Student: The target is the RNA-binding protein KhpA: MTQRKVVRSDTLFCIRTMEAELAIQEFLGYVVVQLIKHPEEASVVHEKDGERHLYKIRLHPDDAGRVIGRNGKTIGAIRSLAIASAQRHGIRIDVEIEDAED

The starting design is this nanobody: QWQLVESGGGLVQAGGSLRLSCTASGFSISDYDMGWYRQTAGNEREWVAFIYTGGKITYADSVKGRFTISRDNAKNTVYLQMNSLKPEDTAVYYCAAERRRRGILYEYWGQGTPVTVSS

Predicted structure:
């Protein structure tokens, strides 16, 4: 069993060399940018708090609803996928949306 | 595992100096805008100094002339030389790496190193 996750012999994209924590951040950014109108006002922040990895999504106020979705269903789906990836790699994460107050 | 690890914080008397270091692993600092923020209890993190991938350097007005940011790509490390320290500089200092890709900003933060400047 390979340490770097099996990069299946049939795939060559960059996730085979990417740390799980970085890949989760990239995934969040990739999805978020597809949902928002003001990417220049947005960021995905990664912080480590002890053993926990916190990903904060910062958004222009007009975009928060697009990422949250009706009844929180969109952010819920995004979070669930990120957590599933984190569990596979044995890391603990949280994902939250931060208001635009940096 | 990627990470940013700050070191060099501590207790120093006003007028003194400290040198903070931030060493990265898992990525090359040459690909990122690198810098320092600081935070006091109950306040938002304040931008302090940044060195950009193109070599431009910026400082907050409150530290200009006293603090110097630099990078050593061979050691994958960013430094903050802090001179003429004042009690107002007391904070937790955070190293940050920033990169814009596909229209969105990606920020990576260390866990911080505390600096206390006694009067």
């Amino acid at each position: 069993m390979t340490q770097r996750k099996v990069v299946r012999s049939d795939t060559l994209f960059c996730i085979r060399t990417m740390e799980a924590e970085l890949a989760i951040q990239e995934f969040l950014g990739y999805v978020v940018v597809q949902l928002i109108k003001h990417p220049e006002e947005a960021s995905v922040v990664h912080e480590k708090d002890g053993e926990r990895h916190l990903y904060k999504i910062r958004l222009h106020p007009d975009d928060a609803g697009r990422v949250i979705g009706r009844n929180g269903k969109t952010i819920g789906a995004i979070r669930s996928l990120a957590i599933a990836s984190a569990q596979r790699h044995g890391i603990r994460i949280d994902v939250e949306i931060e208001d635009a107050e940096d | 595992q990627w990470q940013l690890v700050e070191s060099g914080g501590g207790l120093v008397q006003a007028g003194g100096s400290l040198r903070l270091s931030c060493t990265a692993s898992g990525f090359s600092i040459s690909d990122y805008d690198m810098g320092w923020y600081r935070q006091t209890a109950g306040n938002e993190r304040e931008w302090v100094a940044f060195i950009y991938t193109g070599g431009k350097i910026t400082y907050a007005d409150s530290v200009k002339g006293r603090f110097t940011i630099s990078r050593d790509n061979a050691k994958n490390t960013v430094y903050l030389q802090m001179n003429s320290l004042k009690p107002e500089d007391t904070a937790v200092y955070y190293c940050a790496a920033e990169r814009r890709r596909r229209g969105i900003l990606y920020e990576y933060w260390g866990q911080g190193t505390p600096v206390t400047v006694s009067s």

How does it sit on the target?

Tutor: Every structure and binding effect here is computed, not measured. Numbering runs sequentially along each chain, without an antibody scheme.

The binder's CDR3 lies along a target strand, where Leu105, Glu107 and framework Trp109 pair backbone to backbone with target Ala42, Val44 and His46. Glu107 also forms a salt bridge with target Arg58. Binder Tyr106 and Tyr108 lean on a target helix, whose Glu26 attracts binder Arg99, Arg101 and Arg102. From the framework, Trp2 rests against target Leu22 and His46, and Arg45 pairs with target Glu47.

Student: What does R100D/L105M do in CDR3?

Tutor: It is predicted to bind worse. Binder Arg100 only grazes target Pro39 and Glu40, while Leu105 lies against target Ser43. The variant cannot be placed reliably. Aspartate might repel Glu40, but neither change is tested alone.

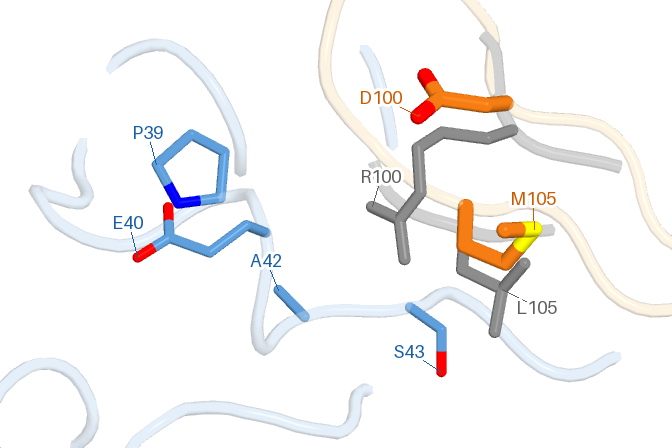
R100D/L105M near target Pro39, Glu40, Ala42 and Ser43, with old side chains gray, new ones orange and target residues blue. Dashes in these pictures mark polar contacts in a single prediction; some don't hold up in repeat predictions, and the text doesn't count them.

Student: And E107Q?

Tutor: Predicted affinity is lower, so the start remains our template. Glutamine keeps the backbone bonds but loses the salt bridge to target Arg58 and the contacts with target Ser43. As it is nearly glutamate's shape, the missing charge is the likely cause.

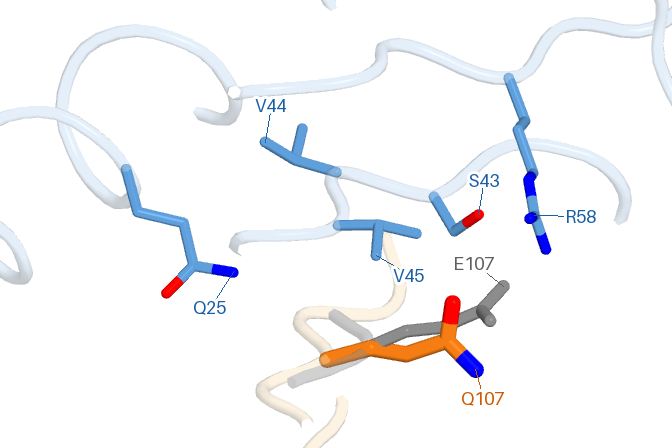
E107Q beside target Gln25, Ser43, Val44, Val45 and Arg58.

Student: What about G54D/Y108T?

Tutor: It ranks higher and becomes the template. In CDR2, position 54 has no lasting target contact either way. Binder Tyr108 touches and hydrogen-bonds to target Gln25, whereas the smaller threonine rests on target His46. Threonine's liking for strands may help, though the two changes cannot be separated.

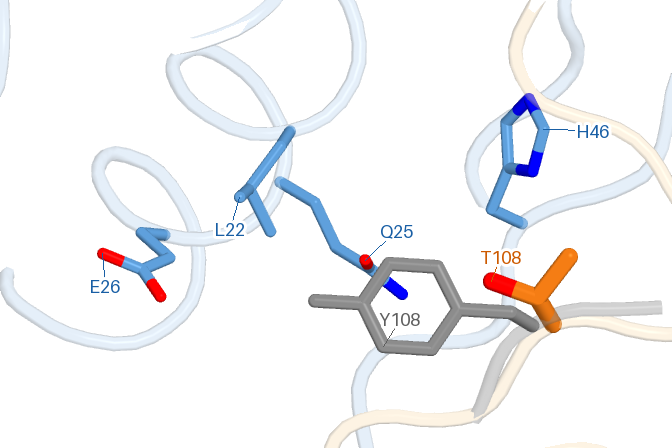
Y108T among target Leu22, Gln25, Glu26 and His46.

Student: How does R99W fare?

Tutor: It is predicted to bind more tightly and is carried forward. In this template, binder Arg99 no longer holds a steady contact. Tryptophan lies against Leu22 and Gln25 of the target helix and hydrogen-bonds to its Glu26. A broad ring that also donates a hydrogen bond seems to outweigh contacts lost elsewhere, with target Val32 and Ser43.

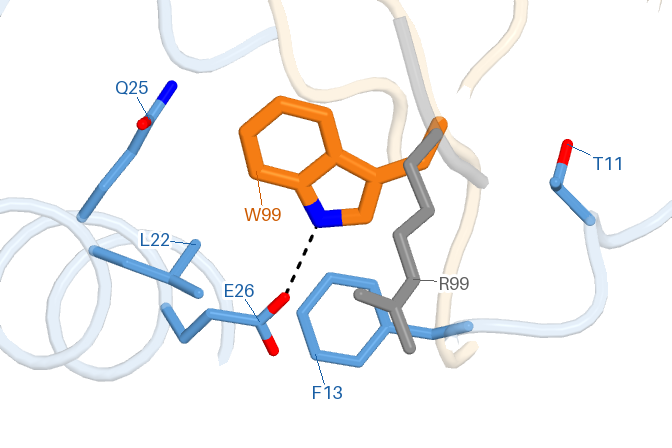
R99W near target Leu22, Gln25 and Glu26, with the old binder laid onto the new pose.

Student: What happens with S28T, in CDR1?

Tutor: It ranks about the same, and the template stays. Neither side chain engages the target, and a new hydrogen bond from binder Thr108 to target His46 brings no evident benefit.

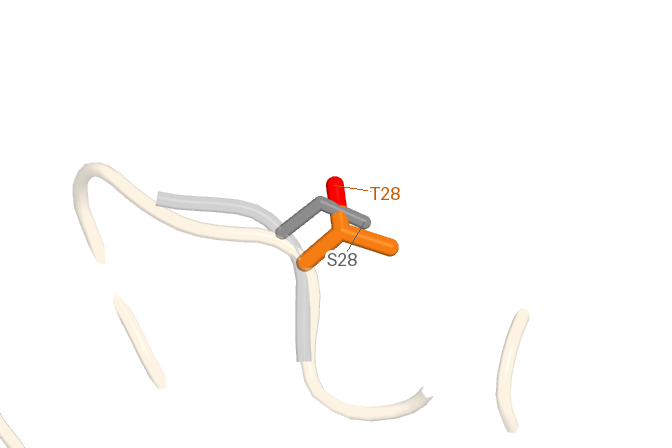
S28T, with no target residue near enough to draw.

Student: And the round with D31S/Y52F?

Tutor: Predicted affinity is essentially unchanged, so neither is kept. CDR1 position 31 makes no steady contact before or after. In CDR2, Tyr52 hydrogen-bonds to the backbone of target Val6 and touches target Arg8. Phenylalanine, lacking the hydroxyl, keeps neither contact, which suggests they contribute little.

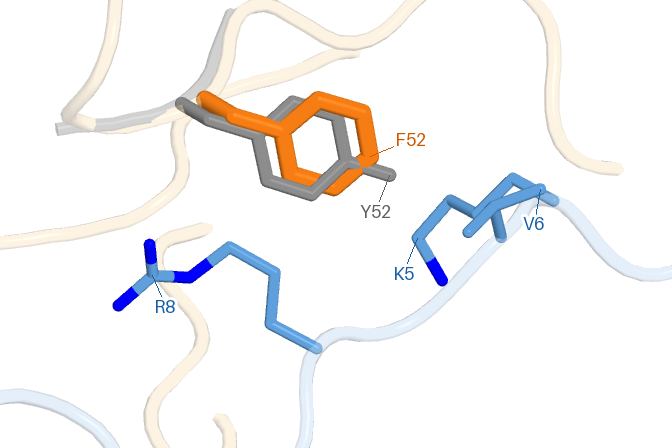
Y52F beside target Lys5, Val6 and Arg8.

Student: What comes of W99R/T108Y?

Tutor: It underperforms in silico by a wide margin. Binder Arg99 forms a salt bridge with target Glu26 but gives up tryptophan's packing on the helix. Tyr108 touches target His46, as threonine does. Given the earlier single change at 99, losing the ring probably explains at least part of the drop.

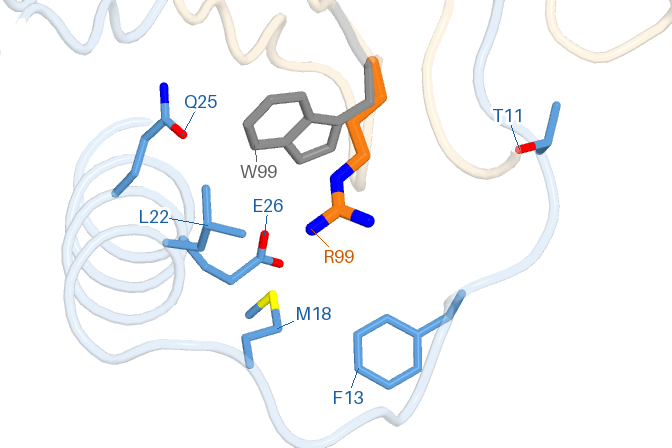
W99R among target Thr11, Phe13, Leu22, Gln25 and Glu26.

Student: How about I104N/T108S?

Tutor: It is predicted to bind far worse. In the template, binder Ile104 rests on target Ala42, and Thr108 on target His46. The variant has no dependable pose to compare. Both changes remove nonpolar surface, which could loosen CDR3 along the strand.

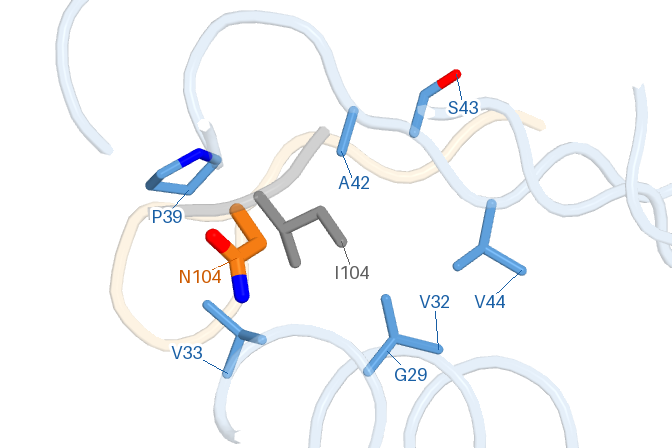
I104N laid onto the earlier design's pose, near target Gly29, Val32, Val33 and Ala42.

Student: And W99R/I104V?

Tutor: That pair ranks lower. The pose shifts, and binder Val104 reaches target Val33, Pro39 and Ser43 as well as Ala42, while Arg99 finds no stable partner. The added contacts apparently do not make up for the tryptophan, although valine's own effect is unresolved.

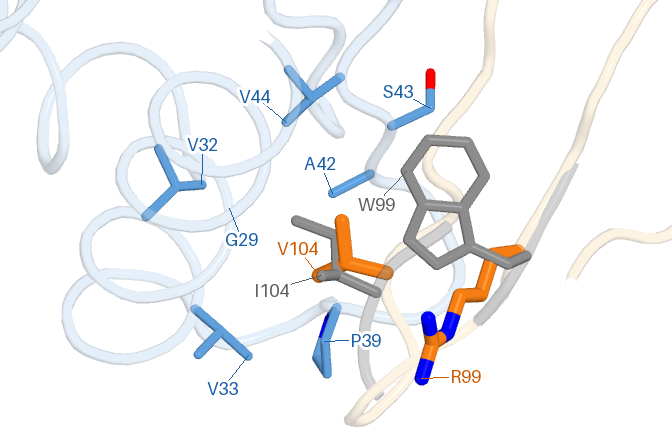
W99R/I104V with target Val33, Pro39, Ala42 and Ser43.

Student: What does E107H do?

Tutor: Predicted affinity is far lower. Histidine preserves the backbone bonds to target Gln25, Val44 and His46 and the packing on target Val45. This template shows no salt bridge from position 107, so the contacts do not explain the drop. Losing negative charge near target Arg58 remains a possibility.

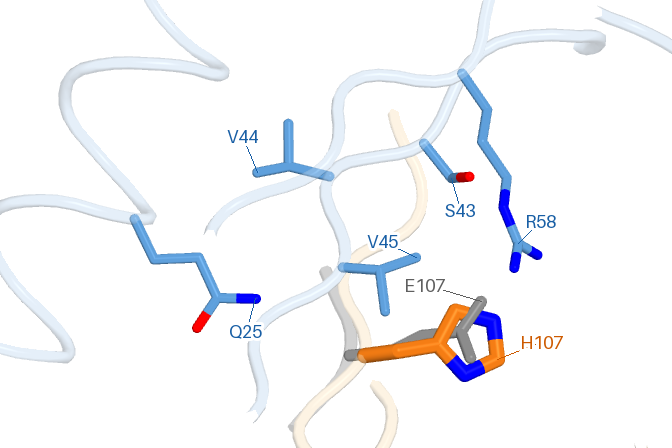
E107H beside target Gln25, Val44, Val45 and Arg58.

Student: What is the result of Y52W/L105Q?

Tutor: It outperforms the template in silico and replaces it. Binder Trp52 loses tyrosine's contacts with target Val6 and Arg8. Gln105, like leucine, touches target Ser43 and pairs with the backbone of target Val44. Elsewhere, hydrogen bonds appear between the backbone of binder Arg100 and target Thr11, and between binder Thr108 and target His46. Polar glutamine may suit its serine neighbour, but neither change can take the credit alone.

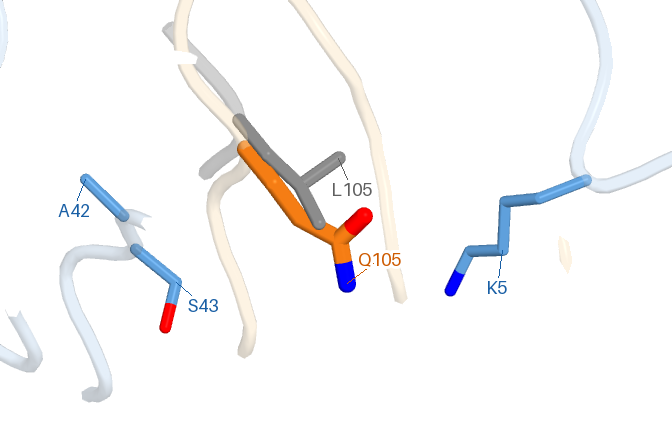
L105Q near target Lys5, Ala42 and Ser43.

Student: How does E107N/T108H compare?

Tutor: It is predicted to bind far more weakly. Binder Asn107, shorter and neutral, keeps the strand pairing but loses the salt bridge this template makes with target Arg58. His108 hydrogen-bonds to target His46 without threonine's packing. Binder Tyr106 also loses its bond to the backbone of target Glu26, and new contacts with target Lys5 and Glu19 seem not to compensate.

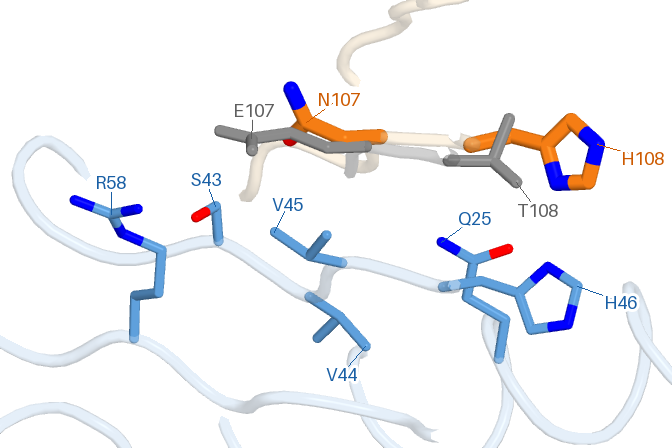
E107N/T108H beside target Val44, Val45, His46 and Arg58.

Student: What about G103D/Y106R, both in CDR3?

Tutor: It ranks far lower. In the template, binder Gly103 just brushes target Asp10, Val33 and Pro39. Binder Tyr106 sits between helix and strand, against target Gln25, Glu26, Gly29 and Val44, and hydrogen-bonds to the backbone of Glu26. No trustworthy pose emerges for the variant, so any reason is tentative. Flexible, charged arginine may fill that space poorly, and aspartate could strain the loop or repel target Asp10.

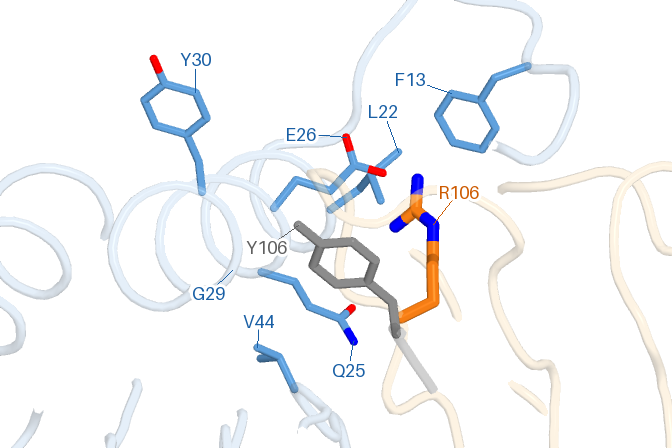
Y106R laid onto the earlier design's pose, among target Gln25, Glu26, Gly29 and Val44.

Student: And E107Q on this template?

Tutor: Again it ranks lower. The backbone bonds and packing survive, and only the salt bridge to target Arg58 disappears. That strengthens the inference that the charge itself matters.

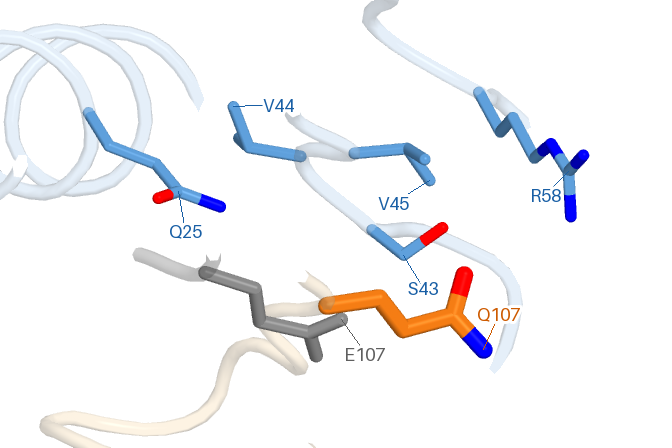
E107Q next to target Gln25, Ser43, Val44, Val45 and Arg58.

Student: How does the round with W99R/Q105L go?

Tutor: Predicted affinity is much lower. Binder Arg99 touches target Thr11 and Phe13 and forms a salt bridge with target Glu26, but lacks tryptophan's contacts with target Leu22 and Gln25. Leu105 makes the same contacts as glutamine. Nearby, binder Glu107 trades its salt bridge with target Arg58 for contacts with target Ser43, and binder Tyr106 loses its hydrogen bond to the helix. The two changes are confounded, but the result fits a preference for the ring at 99.

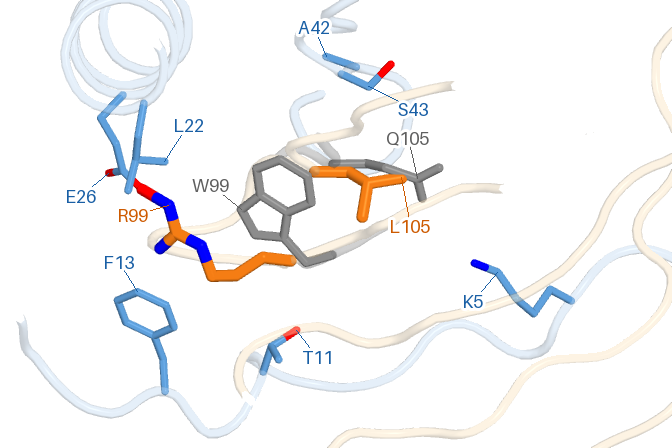
W99R/Q105L near target Thr11, Phe13, Leu22, Glu26 and Ser43.

Student: What does K56Q do, in CDR2?

Tutor: It is predicted to bind more weakly, and the template stays. Neither lysine nor glutamine holds a lasting contact with the target. Elsewhere, binder Trp52 comes to rest on target Lys5, and binder Tyr106 loses its bond to the backbone of target Glu26. The effect may be indirect, since contacts at position 56 do not explain it.

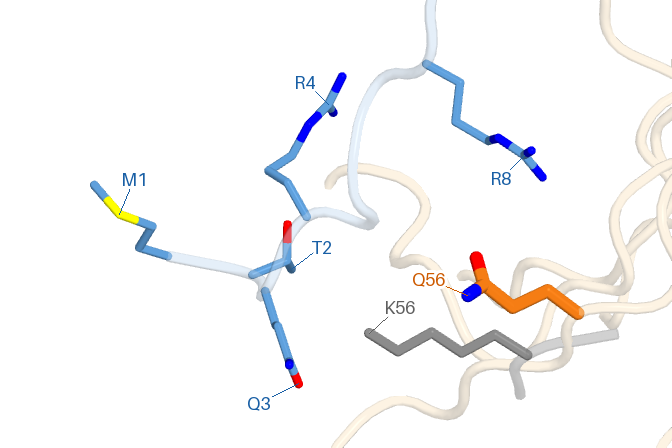
K56Q with target Met1, Thr2, Gln3, Arg4 and Arg8.

Student: Which design ranks highest overall?

Tutor: The one carrying Y52W/G54D/R99W/L105Q/Y108T: QWQLVESGGGLVQAGGSLRLSCTASGFSISDYDMGWYRQTAGNEREWVAFIWTDGKITYADSVKGRFTISRDNAKNTVYLQMNSLKPEDTAVYYCAAEWRRRGIQYETWGQGTPVTVSS

It is predicted to bind far better than the start, and its interface is modelled with confidence. CDR3 still pairs with the target strand and covers the helix. It also reaches the loop near the target's N-terminus, where binder Glu98 forms a salt bridge with target Lys5, and the backbones of binder Arg100 and Arg102 bond to target Thr11 and Asp10, respectively.

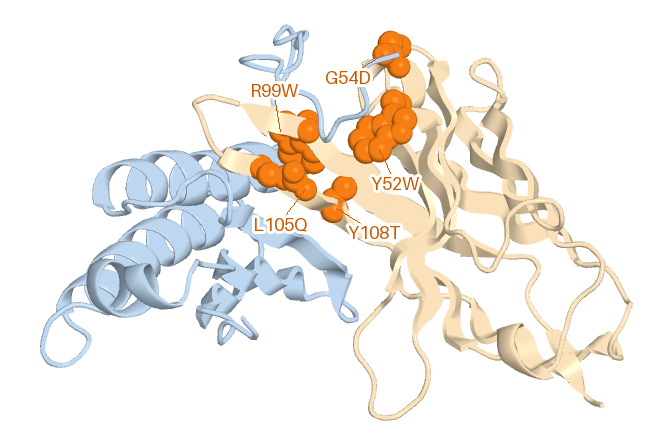
The whole final complex, with the target pale blue, the binder pale orange and the side chains that differ from the start as orange spheres.

Student: So what does this target want from a binder?

Tutor: The predictions favor a binder that pairs with target Val44 and His46 through the backbone of positions 105, 107 and 109, while laying aromatic rings on the neighbouring helix. Two side chains have support from single changes: tryptophan at 99, against target Leu22, Gln25 and Glu26, and glutamate at 107, near target Arg58.

Paired changes give less certain support for a nonpolar residue at 104, glutamine at 105, tyrosine at 106 and threonine at 108. Binder Lys56 is also preferred to glutamine, for unclear reasons, while the changes tried in CDR1 make little difference.

The predictions disfavor arginine at 99, even when it forms a salt bridge, and glutamine, asparagine or histidine at 107, even with the strand pairing intact. Aspartate at 100 or 103, asparagine at 104 and arginine at 106 also call for caution, since each belongs to a pair that ranks lower and leaves the binder without a reliable pose.